Mutations in a minibinder against a Dioscorea pectinesterase inhibitor domain

An isoleucine lies midway along one helix of the target, a pectinesterase inhibitor domain-containing protein from Dioscorea. A 67-residue minibinder covers it and the neighboring surface with two helices and their connecting loop.

Target sequence: MGLLKVSSILIIFTTTLLNPLTIMSMQQQEEQVTGFMTTDEDLISKTCNQTSYSDVCMSTLLSNSSTHNATVADLAAVSIIATTSHAINTTAIIAAMINGSGDDLDQCLNDCSVEYGDAVSELQEAVEALQRCDYETVNVKVSAAMTNSDTCEGGFEDEGESSPLTQRNEFFFKLCSNALAIVKLLG

Starting binder: MKKEEKKEQLKKFQKLLDKFDEIYEKGKGFSPEFDEAYKREKDSAEEEVKDIESEIDSIEEVLEKKK

Structure prediction before any mutation:
């Protein structure tokens, strides 16, 4: 009685673990466990793994997740709106830094305000293009916005000023880079 | 001078917020995620407006004390 039960258990374990169909089922079960995230969270994770700055991508897209079954196009739209918001908020930070003296620092900060205003205009065109599935235009416009932040940063260097916006400019660059990577998945 | 410059920057910021609203109107209904992202980011931007206005008020208070 006890010996037969042990043999039956051992046979079940060995055939279950070594059977190719069982191994495939266990692998599928592990994938299912790791895929127990919501539909949006699973898509966000897979999408952000395609970006160069996945931590920034995750924080941006998870903050705006919903119960809706999001598409990659939806995630691209969210990414571009968050990028636009960062540009607008950077102009507010610039406003806080400007002292009205008209010195070289104030001039560099005003130039950055212009660059980020231009970036907002480019990102507006990117959203319009995304709605018509014109992914080439989205790419061009987001890349132009990305260049605006580089121009802002470079302006301080050109004047021999230490940039107070380096972290803001770097973060904006990462947002643009991630948006470009997400749009590339669309076409 | 500092007060006037801050008021000029506030006007520039308000113009960008108007453009942000235009972006939303052109993308409205794209998805629930887009609409929610706009609302969150707009709320954040409105807090920045309040901060700039508070800074202007602080400058005005200092100037009144110098009279």
């Amino acid at each position: 009685m006890g010996l037969l039960k042990v043999s039956s258990i051992l046979i079940i374990f060995t055939t279950t673990l070594l059977n190719p169909l069982t191994i495939m089922s266990m692998q599928q079960q592990e994938e299912q466990v790791t895929g127990f995230m919501t539909t949006d969270e699973d898509l966000i994770s897979k999408t952000c793994n395609q970006t160069s700055y996945s931590d920034v991508c995750m924080s941006t897209l998870l903050s705006n997740s919903s119960t809706h079954n999001a598409t990659v196009a939806d995630l691209a739209a969210v990414s571009i709106i968050a990028t636009t918001s960062h540009a607008i908020n950077t102009t507010a930070i610039i406003a806080a830094m400007i002292n009205g003296s008209g010195d070289d620092l104030d001039q560099c900060l005003n130039d950055c305000s212009v660059e980020y205003g231009d970036a907002v205009s480019e990102l507006q065109e990117a959203v319009e293009a995304l709605q018509r599935c014109d992914y080439e235009t989205v790419n061009v416009k987001v890349s132009a916005a990305m260049t605006n932040s580089d121009t802002c940063e470079g302006g301080f260097e050109d004047e021999g000023e230490s940039s107070p916006l380096t972290q803001r400019n770097e973060f904006f660059f990462k947002l643009c880079s991630n948006a470009l990577a997400i749009v590339k998945l669309l076409g | 001078m500092k007060k006037e410059e801050k008021k000029e920057q506030l006007k520039k910021f308000q113009k960008l917020l108007d453009k942000f609203d235009e972006i939303y109107e052109k993308g409205k209904g794209f998805s629930p995620e887009f609409d929610e992202a706009y609302k969150r980011e707009k709320d954040s931007a409105e807090e920045e407006v309040k901060d700039i206005e508070s800074e202007i008020d602080s400058i005005e208070e200092v100037l009144e004390k110098k009279k």

All structures and binding effects described here are computed, and none is measured. Each round mutates the incumbent, the best design so far, and is compared with it.

Round 1 tests F13Y/I23E in the binder's first helix, where Phe13 packs against target Ile88 and Ala92, and Ile23 against target Gln124 and Val127. The pair is predicted to weaken binding and is dropped. No reliable pose emerges, though a charge beside Val127 could be costly.

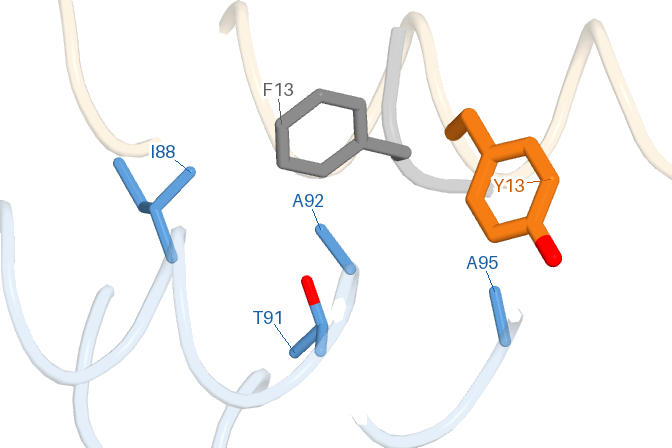
F13Y, overlaid on the earlier pose, near target Ile88 and Ala92, with the old side chain gray, the new one orange and target residues blue. Each close-up shows one of several predicted models, with close polar atoms joined by dashes; some don't hold up in repeat predictions, and the text doesn't count them.

Round 2 makes S31A at a binder loop serine resting against target Asp74. The mutation is predicted to be deleterious. Its pose is uncertain, but alanine lacks the hydroxyl that could partner the aspartate.

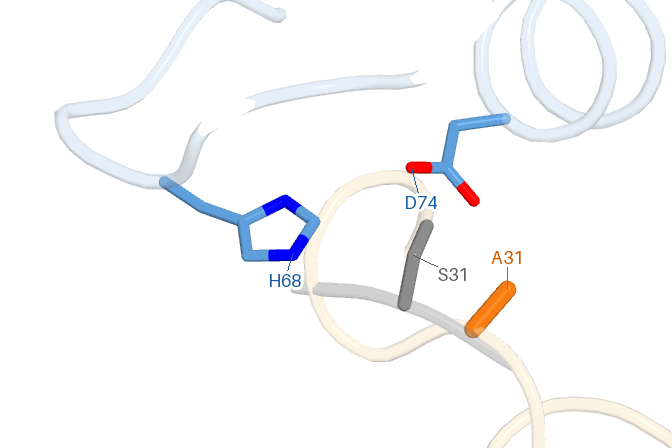
S31A, overlaid on the earlier pose, near target His68 and Asp74.

Round 3 combines K2S/G27M/E41Y. Binder Lys2 and Gly27 only graze target Asn99 and Gln131, respectively, while Glu41 in the second helix touches target Ala82 and hydrogen-bonds to Ser85. The set is predicted to weaken binding. Without a dependable pose, loss of that bond is only a possible cause.

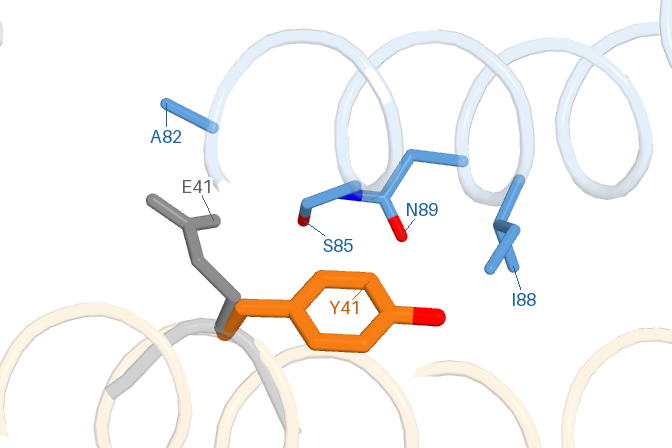
E41Y, overlaid on the earlier pose, near target Ala82 and Ser85.

Round 4 introduces E5Q/K19R/E33K. Binder Glu5 touches target Ile98 and Gly100, Lys19 touches target Val120 and bonds to Ser121, and Glu33 bonds to target Ser66 and His68 near the like charges of Asp40 and Asp74. The combination is predicted to be deleterious. The binder cannot be placed with confidence, leaving the cause unresolved.

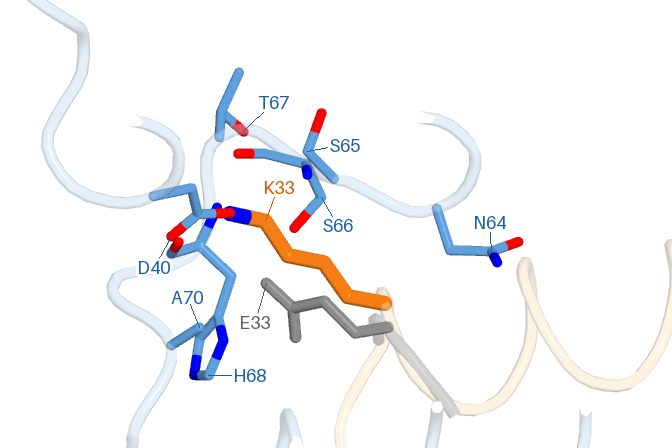
E33K, overlaid on the earlier pose, near target Asp40, Ser66 and His68.

Round 5 tries L16E/F30M. Binder Leu16 covers target Ile88, Thr91, Gly117 and Val120, and Phe30 in the loop covers target Ala73, Ala77, Leu130 and Gln131. Binding is predicted to weaken, so the starting design remains the incumbent. The pose is again unreliable, but a carboxylate plausibly suits Leu16's largely nonpolar patch poorly.

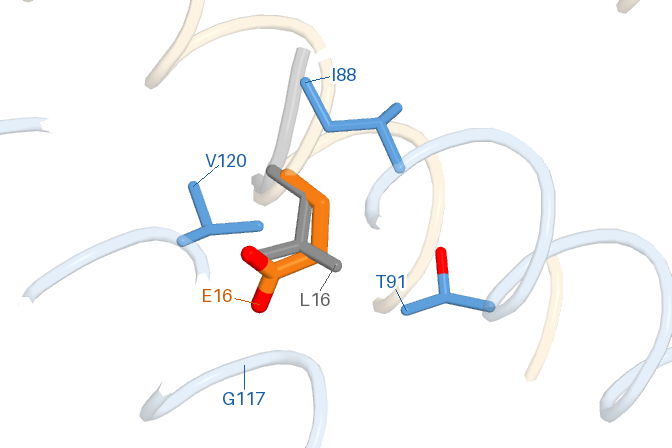
L16E near target Ile88, Thr91, Gly117 and Val120.

Round 6 pairs I23M/A45N. Binder Ile23 lies against target Gln124 and Val127, and Ala45 scarcely reaches target Asn89. The pair is predicted to strengthen binding and becomes the incumbent. Met23 keeps the old contacts and extends to target Ile81, Thr84 and Leu123. Asn45 hydrogen-bonds to target Ser85, and binder Glu48 gains a bond to target Asn89. Either the longer nonpolar chain or the new polar contacts could be responsible.

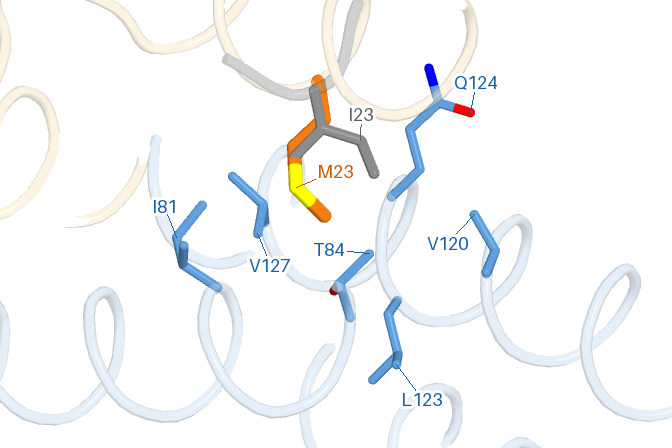
I23M near target Ile81, Thr84, Leu123, Gln124 and Val127.

Round 7 makes E33D. In this incumbent, binder Glu33 packs on target Ala70 and Asp74, still close to the negative charges of Asp40 and Asp74. The mutation is predicted to be neutral and is not kept. Asp33 bonds to target Ser66 but stays near target Asp40, and binder Arg40 loses contact with target Ser63, so gains and losses may cancel.

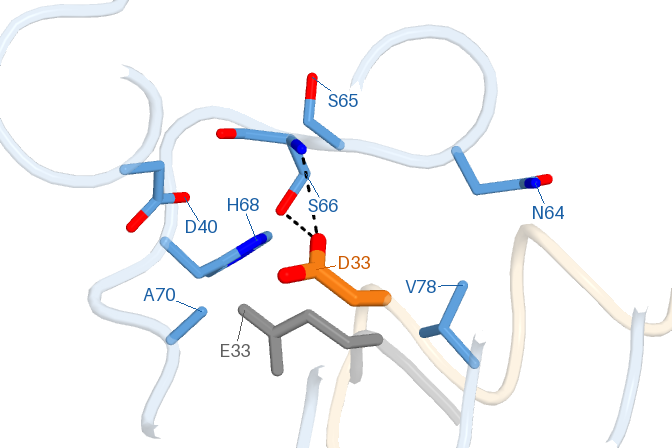
E33D near target Asp40, Ser66 and Ala70.

Round 8 removes the same side chain, with its Ala70 and Asp74 contacts, through E33G. This too is predicted to be neutral, and the incumbent stands. Gly33 only brushes target Thr67 and Val78, suggesting that relief from repulsion is offset by lost packing.

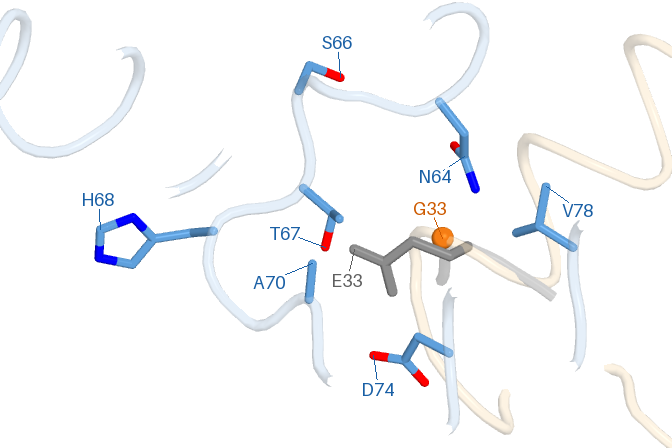
E33G near target Thr67, Asp74 and Val78.

Round 9 replaces that glutamate beside target Ala70 and Asp74 through E33H. The mutation is predicted to be beneficial and is carried forward. His33 packs on target Ser66, His68, Ala70 and Asp74 and bonds to the His68 backbone, although binder Leu16 and Met23 lose contact with target Ile88 and Ile81, respectively. Set beside aspartate and glycine, histidine appears to gain by filling the site without a negative charge.

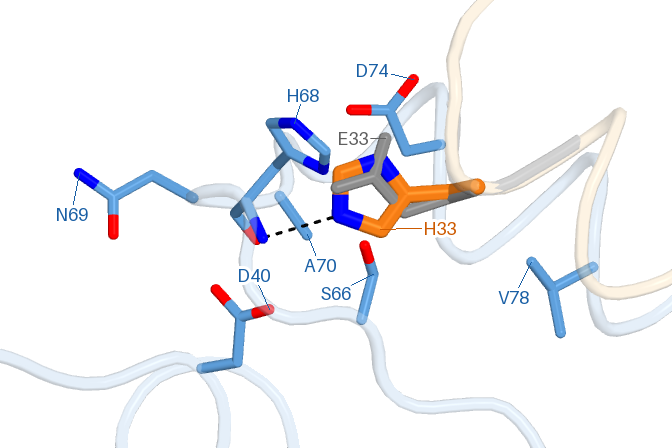
E33H near target Ser66, His68, Ala70 and Asp74.

Round 10 tests K19Y/E36Y/E41F. Binder Lys19 touches target Val120, Glu36 bonds to target Ser66, and Glu41 bonds to target Ser85 while packing on Ile81 and Ala82. The set is predicted to weaken binding greatly. Tyr19 makes only glancing contact, Tyr36 shifts to target Asn64 and Ser65, and Phe41 adds packing on Asn64. The serine bonds disappear, and binder Pro32 and His33 no longer pack on target His68. The rings probably sacrifice polar contacts and disturb the fit against this target loop.

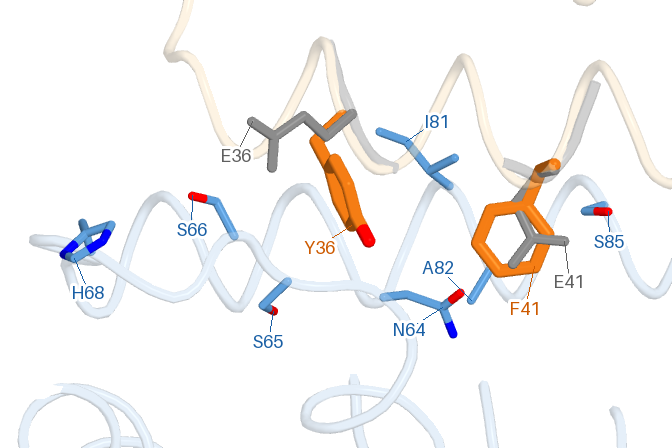
E41F and E36Y near target Asn64, Ser66 and Ser85.

Round 11 makes Q9F, where binder Gln9 packs on target Ala95 and Ile98 and bonds to Asn110. It is predicted to be deleterious. Phe9 retains the packing but not the bond, and binder Lys6 loses its bond to the target Ile98 backbone. The ring seems to add nothing that repays these losses.

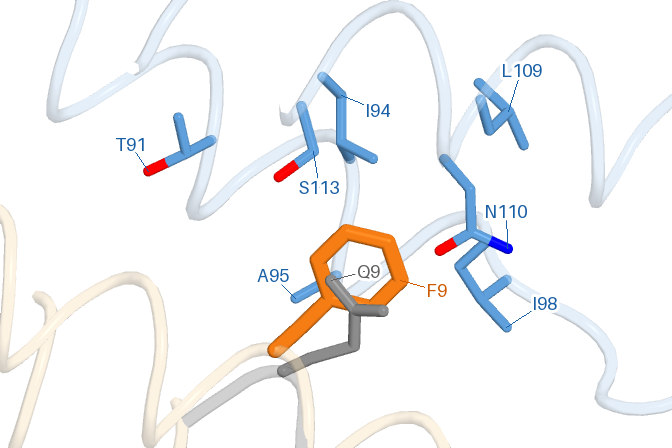
Q9F near target Ala95, Ile98 and Asn110.

Round 12 combines F13Q/E48G. Binder Phe13 rests on target Ile88 and Ala92, while Glu48 now hardly touches target Asn89. The pair is predicted to strengthen binding greatly and takes over as incumbent. Gln13 hydrogen-bonds to target Thr91 and the backbone of Ile88 and Ala92, whereas Gly48 just skims Ala92. Binder Ser44 gains a bond to target Asn89, Asn45 bonds to the target Ser85 backbone, and Met23 regains target Ile81. These gains apparently outweigh lost bonds from binder Lys6 to target Ala96 and from Gln9 to target Asn110. The glutamine's amide is a likely contributor, but removing Glu48 may also let the second helix settle.

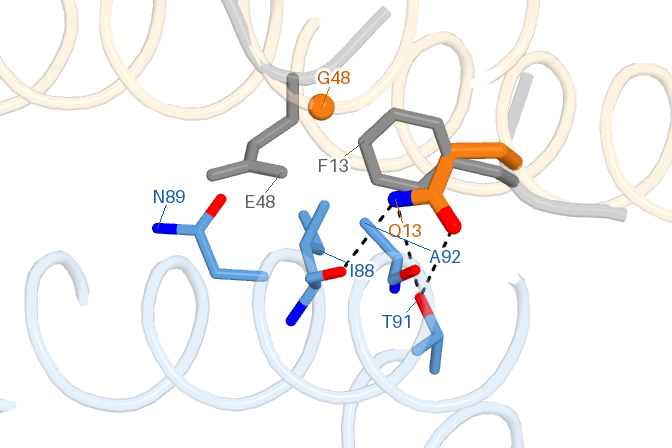
F13Q and E48G near target Ile88, Asn89, Thr91 and Ala92.

Round 13 introduces Q9E/S31V/R40Y. Binder Gln9 touches target Ala95, Ser31 now bonds to target Asp74, and Arg40 bonds to the target Ser63 backbone. The combination is predicted to be strongly deleterious. Glu9 still touches Ala95, but Val31 and Tyr40 merely pack on target Asp74 and Asn64, respectively. Binder Asn45 also loses bonds to target Asn89 and the Ser85 backbone. Lost hydrogen bonding is the likely cause, consistent with the earlier S31A result.

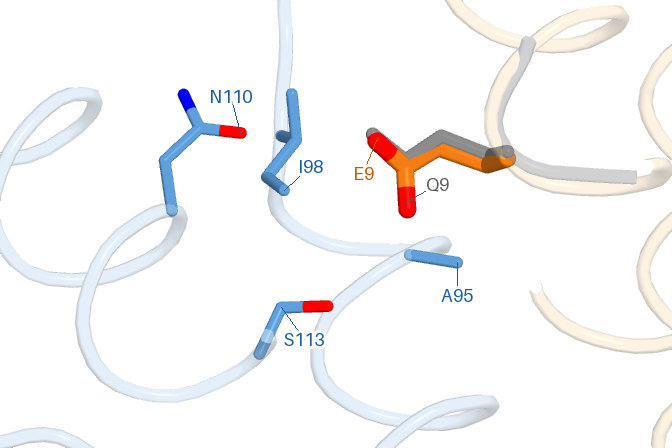
Q9E near target Ala95, Ile98 and Asn110.

Round 14 tries K26I/G27M/D43K. Binder Lys26 forms a salt bridge with target Glu128, Gly27 grazes target Gln131, and Asp43 has no persistent contact. The set is predicted to be beneficial and is adopted. Ile26 touches Glu128 without the salt bridge, Met27 packs on target Val127 and Gln131, and Lys43 stays clear of the target. Binder Phe34 trades target Val127 for Ala77. Methionine may usefully fill the space above glycine, although G27M also belonged to the set rejected in round 3 and is never tested alone.

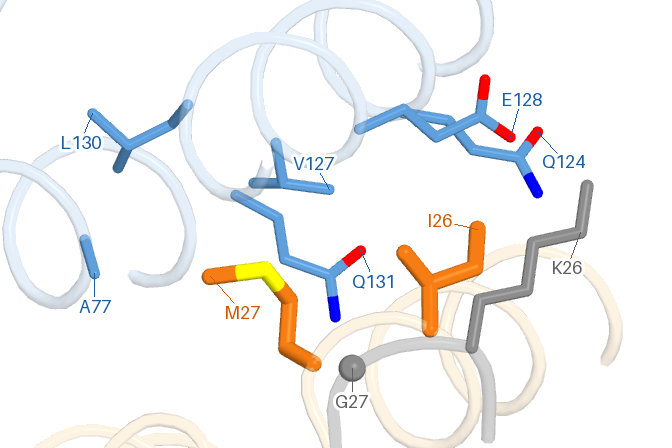
K26I and G27M near target Val127, Glu128 and Gln131.

Round 15 makes M23Q/A37D. Binder Met23 spans target Ile81, Thr84, Gln124 and Val127, and Ala37 sits on target Val78. Binding is predicted to weaken sharply. Gln23 bonds to target Thr84 and the Leu123 backbone but loses Ile81, while Asp37 leaves Val78 to bond with target Ser65 and Ser66. Binder Glu22 loses its bond to target Gln124. The new hydrogen bonds probably fail to repay the cost of placing polar groups at nonpolar sites.

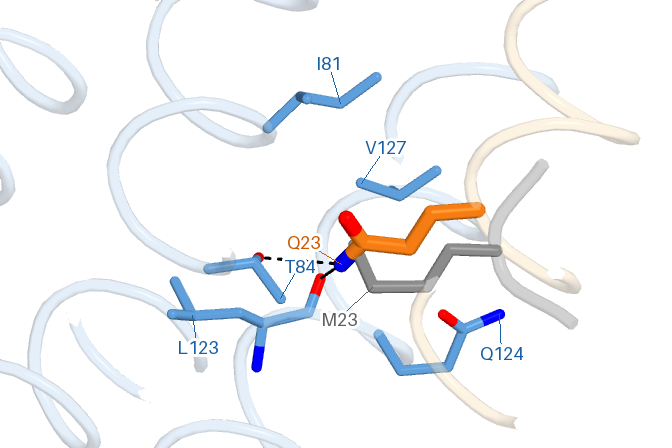
M23Q near target Ile81, Thr84, Leu123 and Val127.

The best design is the round 14 incumbent, carrying F13Q/I23M/K26I/G27M/E33H/D43K/A45N/E48G. Its interface is modelled with confidence, and it is predicted to bind far more strongly than the starting design.

Final binder: MKKEEKKEQLKKQQKLLDKFDEMYEIMKGFSPHFDEAYKREKKSNEEGVKDIESEIDSIEEVLEKKK

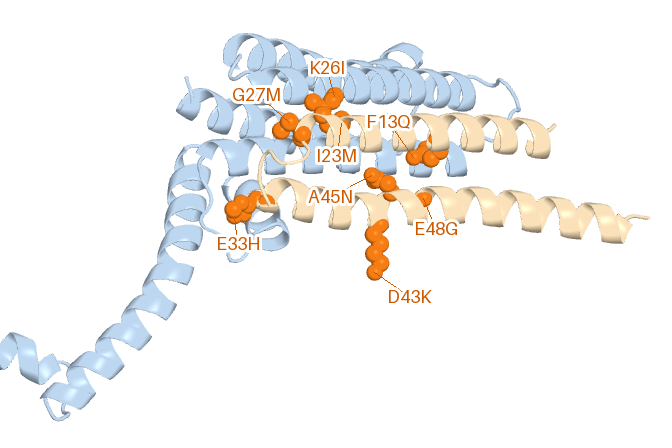
The final complex, with the target pale blue, the binder pale orange and side chains that differ from the start as orange spheres.

Against this target, the predictions favor a nonpolar core bordered by hydrogen bonds. Binder Leu16, Phe20, Met23, Met27, Phe30 and Phe34 together cover target Ala77, Ile81, Ile88, Val120 and Val127, with small Ala37 against target Val78. The favored polar residues are Gln13 at target Thr91, Ser31 at target Asp74, Arg40 at target Ser63, and Glu41, Ser44 and Asn45 along target Ser85 and Asn89. Position 33 favors histidine against the target loop around His68.

The predictions disfavor alanine at binder position 31 and phenylalanine at 9. With less certainty, because these mutations come in groups, they also argue against acidic or polar replacements at 16, 23 and 37, and against aromatic rings in place of the hydrogen-bonding side chains at 36, 40 and 41.